# Fitting a nanobody to a bacterial chemotaxis protein

The target is a bacterial chemotaxis protein, or possibly one domain of it. Its binding site is a helical surface where acidic side chains lie beside nonpolar ones.

Target sequence: MVTEHRNELNERIDKIEAAYEYMLAYAAQGIESSVGTTQGQEVTAFLHDIETALDGLAGVVTAVAEAKNAEVVDTYRSFIDALETDALKTLGAVRLVLAQGSISSLLIDNLNASIHLRALLTDLFVFDEALK

The binder is a 124-residue nanobody with three binding loops, CDR1 to CDR3.

Starting sequence: QVQLQESGGGLVQAGGSLKLSCTASGLTSSTVGMGWFRQIARKKREFVASITLKYGHINYLDSVKGRFIISRDDAKNTLYLQMNSLKPEDTAVYYCAAGERFTPPPADELYGYWGQGTQVTVSS

The predicted pose of the binder on its target:
């Protein structure tokens, strides 16, 4: 049961990282229109992976913190609240991109550069390292 | 910091092959991808191929698909570009590039580290 929450968190981080890695590559390709392309299908699938990984993420993070040491979870509350906010902002940006009829490399480059996505990635990296 | 060194460029006749190498040092867990770009005279630098380091995503410029093969030797920290069926239009300076997860971009430089370039000349 304790490792169940850690495995869930690892899977969500893995999805987010894999999608981000693909989106970096997509942004570099100079794609002006994604319509009818394999690259467009792939970037859309990875954006949906981010949506899935972000759903309820703060709860998973909280469960990992509680399983590690329930007494210290309140110490982490401010960080977990910040992570939740960053996840919600990232989700909004991802959904904005998914709502477009075409996803250019420039649009993905702007998403990759967004403060929201970068903050979320940093939150996850810090949390994952801190609670090894 | 990440340092990149290209080699393997040269002169080749149309239809021939070359294999480019890029030796990397200073790669960290923050390095997310590597790729090849080229600059044809008086044109913008053009994406050719990329491979991401953790998840292995591979992408090619459409005009080189089926002719070029990107690969990586993890033990040697070396990126390769096997270029087959070369055409005069492939004549360019070829650059190796690497991108890191948290480098501050200018928006138009997704890959923050670049080699010096190696000249490929395809004669007709």
């Amino acid at each position: 049961m304790v490792t169940e929450h850690r495995n869930e968190l690892n899977e969500r981080i893995d999805k987010i990282e894999a999608a981000y890695e693909y989106m970096l590559a997509y942004a570099a390709q100079g794609i002006e229109s994604s319509v009818g392309t394999t690259q467009g299908q792939e970037v859309t699938a990875f954006l949906h992976d981010i949506e899935t990984a972000l759903d309820g993420l703060a709860g998973v993070v909280t469960a990992v913190a509680e399983a590690k040491n329930a007494e210290v979870v309140d110490t982490y509350r401010s960080f977990i609240d910040a992570l939740e906010t960053d996840a919600l902002k990232t989700l909004g940006a991802v959904r904005l991109v998914l709502a477009q009829g075409s996803i250019s490399s420039l649009l993905i480059d702007n998403l990759n550069a967004s403060i929201h996505l970068r903050a979320l990635l940093t939150d996850l990296f810090v949390f994952d390292e801190a609670l090894k | 910091q990440v340092q990149l060194q290209e080699s393997g460029g040269g002169l080749v006749q149309a239809g021939g092959s070359l294999k480019l190498s890029c030796t990397a040092s200073g790669l960290t867990s923050s390095t997310v991808g590597m790729g090849w770009f080229r600059q044809i005279a008086r044109k913008k630098r053009e994406f050719v191929a990329s491979i991401t380091l953790k998840y292995g995503h591979i992408n090619y410029l459409d005009s080189v698909k089926g002719r070029f093969i990107i690969s990586r030797d993890d033990a040697k920290n070396t990126l390769y570009l096997q270029m087959n069926s070369l055409k005069p239009e492939d004549t360019a300076v070829y650059y190796c590039a690497a991108g890191e997860r948290f480098t501050p971009p200018p928006a138009d430089e997704l890959y923050g580290y670049w080699g010096q370039g190696t000249q490929v000349t395809v004669s007709s």

Numbering runs sequentially along each chain, without an antibody scheme. Nothing here is measured: every structure and every effect on binding is a model's prediction.

## 1. Asn59→Glu

Problem: Could Asn59→Glu cost the binder some of its grip?

Solution: Yes, the predicted grip loosens sharply. In CDR2, Asn59 hydrogen-bonds to target Gln29. Glutamate bonds to target Tyr22 instead and puts a negative charge near target Glu42. The lost bond and the repulsion may both contribute.

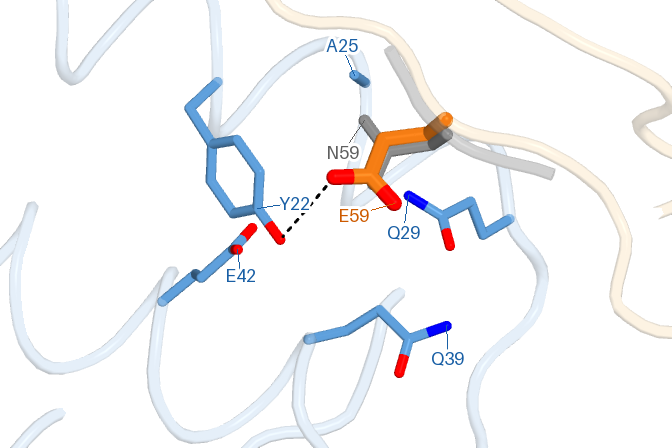
Asn59→Glu, with the old side chain gray, the new one orange, and target residues including Tyr22, Gln29 and Glu42 blue. Throughout, dashed lines are the polar contacts of just the one model drawn; the text follows the consensus of the predictions, so the two can differ.

## 2. Ser50→Gln + Tyr55→Arg + Phe102→Leu

Problem: Is the Ser50→Gln + Tyr55→Arg + Phe102→Leu variant going to bind worse?

Solution: Yes, it is predicted to be far worse. Beforehand, binder Ser50 grazes target Ala25, binder Tyr55 hydrogen-bonds to target Asp14 and Glu17, and CDR3's Phe102 rests against target Leu121. The variant has no reliable modelled placement, and no single mutation can be blamed.

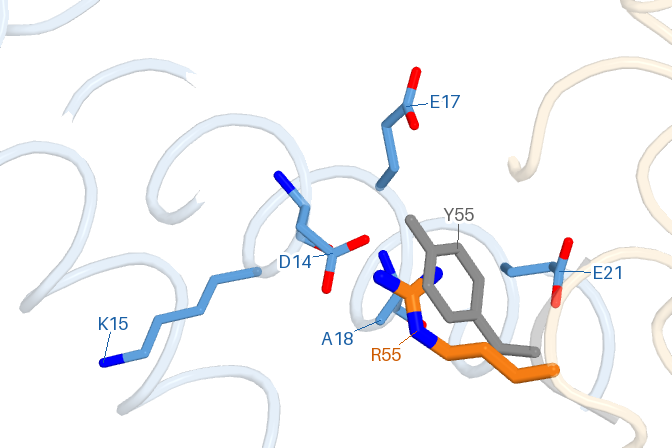
Tyr55→Arg, overlaid on the earlier pose, near target Asp14, Glu17 and Glu21.

## 3. Asn59→Ile

Problem: Does Asn59→Ile damage binding?

Solution: It does; predicted binding suffers. Isoleucine touches target Tyr22, Ala25 and Gln29 but cannot keep asparagine's hydrogen bond to Gln29. Wider packing seems a poor trade for that polar contact.

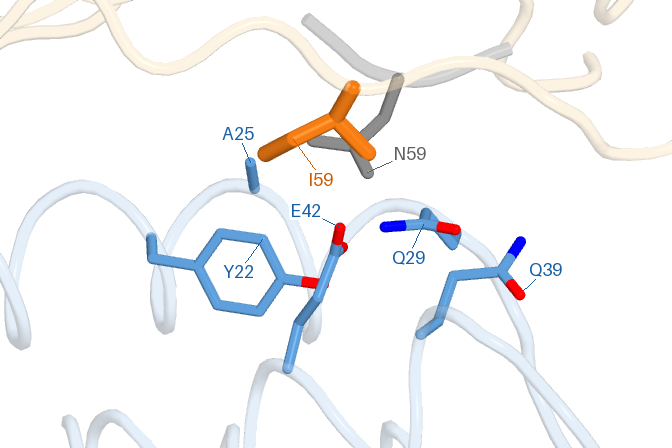
Asn59→Ile beside target Tyr22, Ala25 and Gln29.

## 4. Asn59→Arg

Problem: Is the Asn59→Arg variant a stronger binder than the best design so far?

Solution: No, it is computed to be far weaker. With a long, positive side chain replacing the small amide at target Gln29, the model cannot place the binder confidently. All three replacements suggest a preference for something compact, neutral and polar.

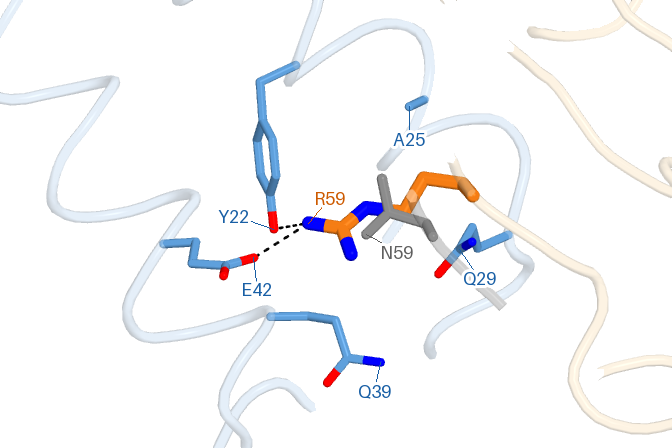
Asn59→Arg near target Tyr22, Gln29 and Glu42.

## 5. Pro104→Ile

Problem: Is Pro104→Ile likely to hurt the interaction?

Solution: Yes, the predicted harm is large. CDR3's Pro104 only brushes target Arg118, yet the variant has no dependable docking position. Contacts do not explain this; proline's rigid ring may help shape the loop.

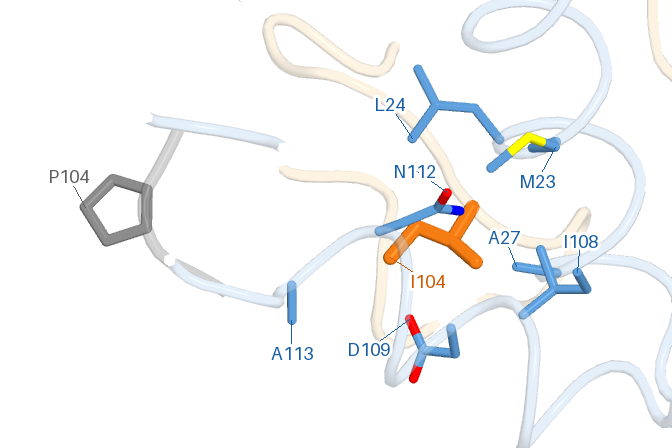
Pro104→Ile, overlaid on the earlier pose, with target Leu24, Asp109 and Ala113.

## 6. Tyr55→Ile

Problem: Would Tyr55→Ile make a stronger or weaker binder?

Solution: Much weaker, the model predicts. This CDR2 tyrosine lies across target Glu17, Ala18 and Glu21. Branched isoleucine probably cannot cover the same surface, though the variant's placement is too uncertain to show its contacts.

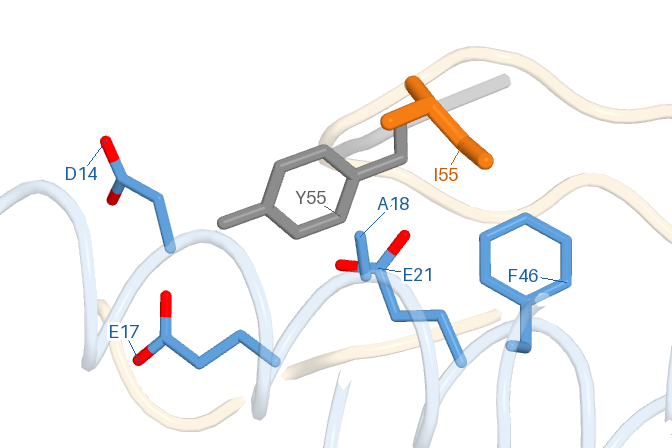
Tyr55→Ile near target Glu17, Ala18 and Glu21.

## 7. Val32→Arg + Lys54→Asn + Tyr55→Leu

Problem: Could Val32→Arg + Lys54→Asn + Tyr55→Leu loosen the binder's hold?

Solution: Yes, the modelled hold is far looser. The variant puts a charge where CDR1's Val32 meets target Leu24, removes the charge that pairs binder Lys54 with target Glu17, and drops the neighbouring aromatic ring. No trustworthy complex emerges, and any of these could be responsible.

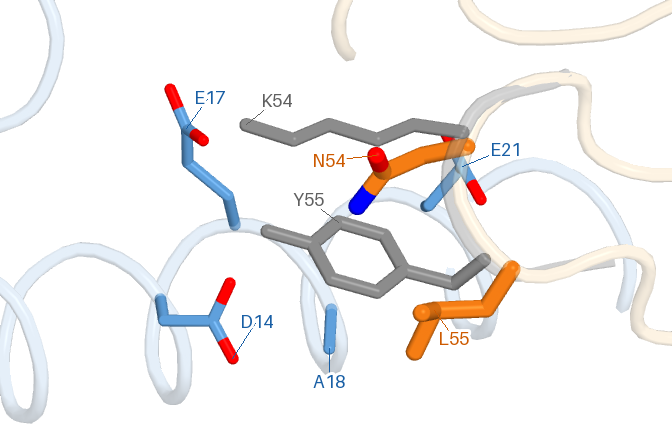
Tyr55→Leu + Lys54→Asn, overlaid on the earlier pose, near target Asp14, Glu17 and Glu21.

## 8. Val32→Ile + Tyr55→Lys + Arg101→His

Problem: Will the Val32→Ile + Tyr55→Lys + Arg101→His variant bind worse?

Solution: Yes, far worse by prediction. CDR3's Arg101 starts with a salt bridge to target Glu17 and lies against target Tyr20 and Phe125. The variant replaces it, enlarges binder Val32 and removes binder Tyr55's ring. Its pose is uncertain, and the effects cannot be separated.

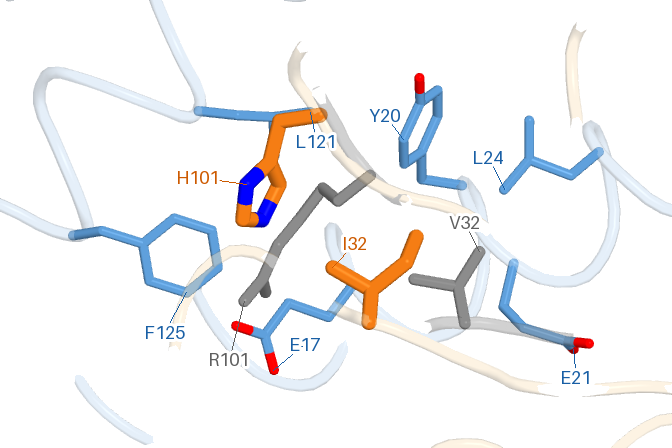
Arg101→His + Val32→Ile with target Glu17, Tyr20, Leu24 and Phe125.

## 9. Phe102→Tyr + Pro105→Ile + Leu110→Ile

Problem: Does Phe102→Tyr + Pro105→Ile + Leu110→Ile damage binding?

Solution: It doesn't; predicted binding is about the same. In CDR3, position 102 loses a backbone hydrogen bond to target Arg118 but reaches target Phe125. Position 110 trades target Leu24 for Asp109, and position 105 gives up a faint touch on target Ala113. The starting sequence remains the best design so far.

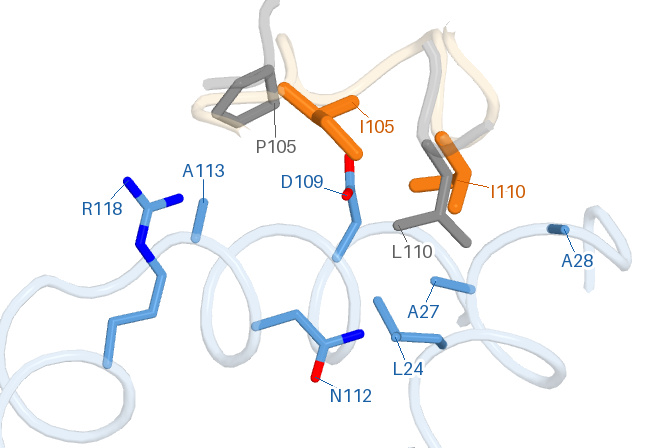
Leu110→Ile + Pro105→Ile with target Leu24, Ala28, Asp109 and Ala113.

## 10. Gly33→Phe + Tyr55→Phe + Pro105→Asn

Problem: Is the Gly33→Phe + Tyr55→Phe + Pro105→Asn variant stronger than the best design so far?

Solution: Yes, it is predicted to be stronger, and all three mutations carry forward. Where glycine makes no lasting contact, CDR1's new Phe33 covers target Leu24, Ala25 and Ala28. Binder Phe55 loses tyrosine's side-chain hydrogen bonds but keeps the ring's packing, while binder Asn105 has no stable partner. Burying the nonpolar patch is a plausible benefit, though this variant does not isolate it.

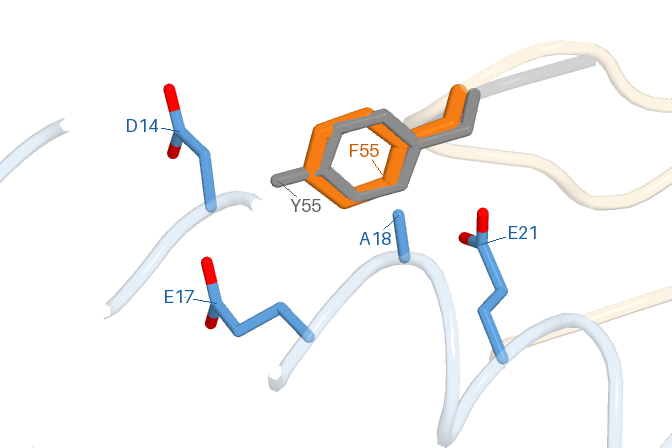
Tyr55→Phe beside target Asp14, Glu17, Ala18 and Glu21.

## 11. Phe55→Leu

Problem: Is Phe55→Leu likely to hurt the interaction?

Solution: Yes, it is expected to hurt badly. Phenylalanine spans target Asp14, Glu17, Ala18 and Glu21. Leucine keeps the backbone hydrogen bond to Glu21 but packs against Ala18 alone, so being hydrophobic is apparently not enough.

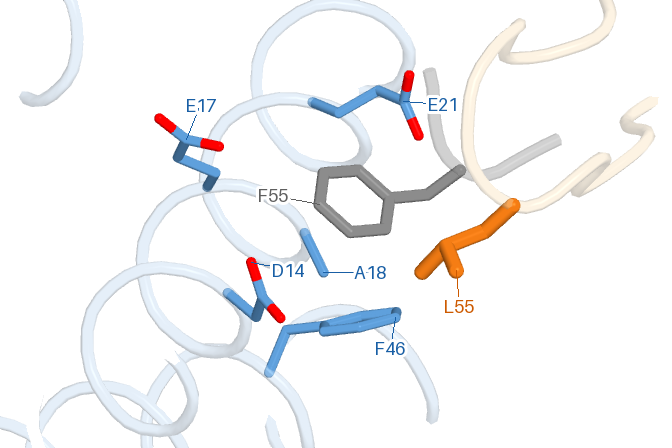
Phe55→Leu with target Glu17, Ala18 and Glu21.

## 12. Phe55→Ile

Problem: With Phe55→Ile, would the binder be stronger or weaker?

Solution: Far weaker in the model. Isoleucine touches target Ala18 and Phe46 but gives up the ring's packing along the acidic side chains. As with Tyr55→Ile, the missing ingredient appears to be a broad, flat face.

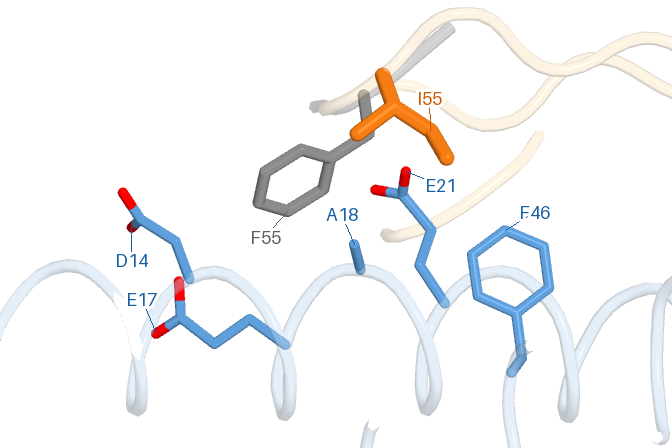
Phe55→Ile with target Ala18, Glu21 and Phe46.

## 13. Thr52→Leu + Ala107→Phe + Tyr111→Lys

Problem: Could Thr52→Leu + Ala107→Phe + Tyr111→Lys cost the binder some grip?

Solution: No, the predicted grip stays much as before, and the variant is not kept. CDR2's position 52 loses its hydrogen bond to target Glu21 but gains contact with target Tyr22. In CDR3, position 107 swaps a backbone bond to target Asp109 for packing against target Ala28, which position 111 releases. Gains and losses may cancel.

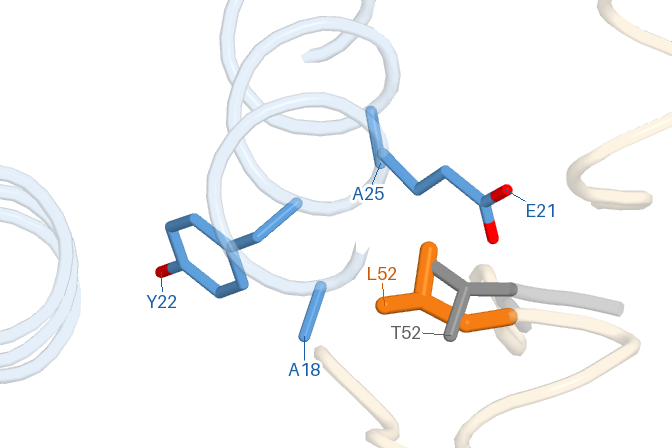
Thr52→Leu beside target Glu21 and Tyr22.

## 14. Phe33→Leu

Problem: Is the Phe33→Leu variant going to bind worse?

Solution: No, it is predicted to bind better and becomes the best design so far. Leucine still meets target Leu24 and Ala25, though no longer Ala28. Binder His57 regains a hydrogen bond to the backbone of target Ala18, lost in variant 10. The smaller side chain may let CDR2 settle more comfortably.

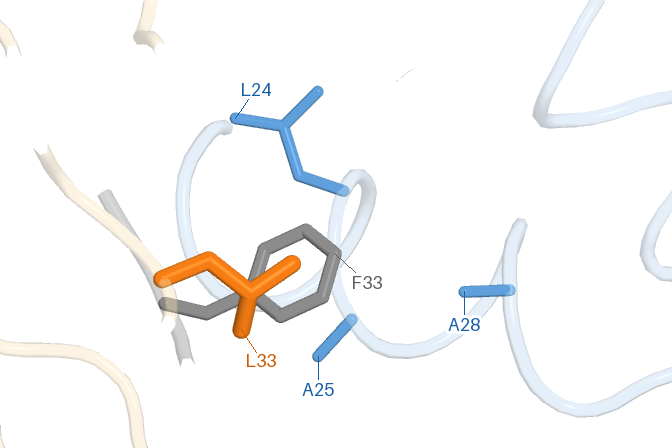
Phe33→Leu with target Leu24, Ala25 and Ala28.

## 15. Gly99→Ile

Problem: Does Gly99→Ile damage binding?

Solution: It doesn't; computed binding improves, and the mutation is kept. CDR3's Gly99 has no persistent contact, whereas isoleucine reaches target Leu24. Binder Val32 also returns to that leucine. Binder His57 loses its regained bond, so better burial of Leu24 is the likelier explanation.

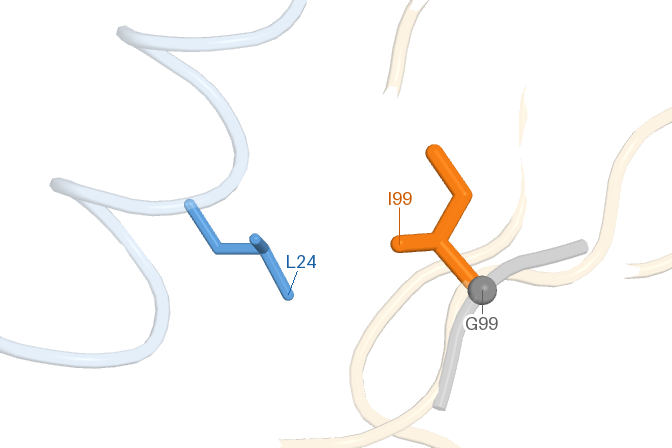
Gly99→Ile beside target Leu24.

## 16. Thr52→Ser + Ile99→Met + Arg101→Ser

Problem: Is the Thr52→Ser + Ile99→Met + Arg101→Ser variant stronger than the best design so far?

Solution: No, it is predicted to be far weaker and is set aside. Binder Ser52 keeps the hydrogen bond to target Glu21 but not the packing. Binder Met99 only skims target Leu24, and binder Ser101 lets go of target Tyr20 and Phe125. The whole binder shifts, perhaps through these combined losses.

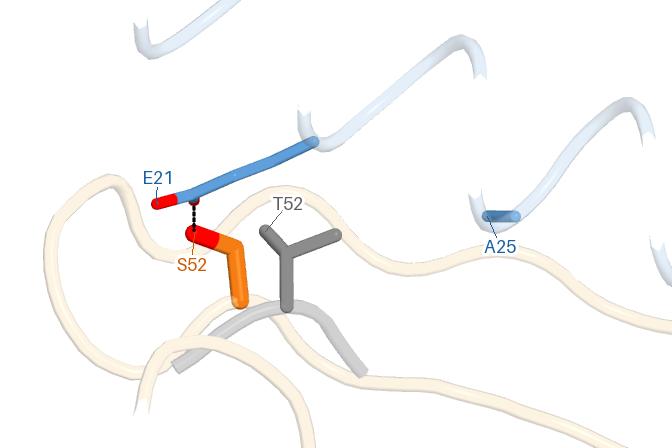
Thr52→Ser with target Glu21 and Ala25.

## What this target wants

The best design overall carries Gly33→Leu + Tyr55→Phe + Gly99→Ile + Pro105→Asn. It is predicted to bind far better than the start, with a confidently modelled interface.

Final sequence: QVQLQESGGGLVQAGGSLKLSCTASGLTSSTVLMGWFRQIARKKREFVASITLKFGHINYLDSVKGRFIISRDDAKNTLYLQMNSLKPEDTAVYYCAAIERFTPNPADELYGYWGQGTQVTVSS

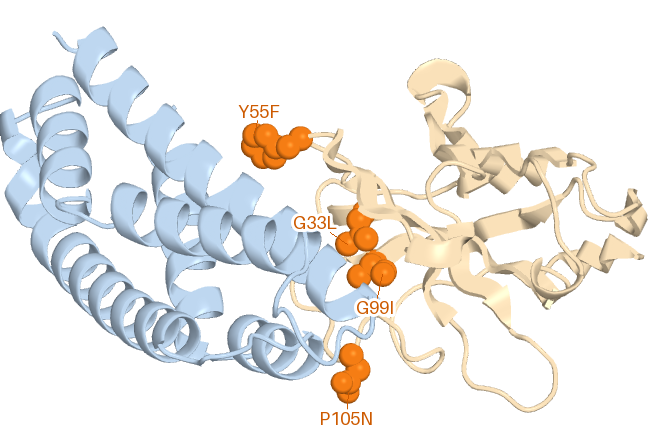
The final complex, with the target pale blue, the binder pale orange and the side chains that differ from the start as orange spheres.

The predictions favor medium-sized hydrophobic side chains around target Leu24, supplied by binder Val32, Leu33 and Ile99. At binder position 55, they favor an aromatic ring along target Asp14, Glu17, Ala18 and Glu21, and the hydroxyl appears dispensable. At position 59, they favor asparagine, bonded to target Gln29.

The modelled interface also retains binder Thr52 against target Glu21, binder Lys54 paired with target Glu17, and binder Arg101 and Phe102 over target Tyr20, Leu121 and Phe125. These positions, like 105, change only in combinations, so their individual value is uncertain.

The predictions argue against leucine or isoleucine at binder position 55, against glutamate, arginine or isoleucine at 59, and against isoleucine in place of Pro104, however little that proline touches the target.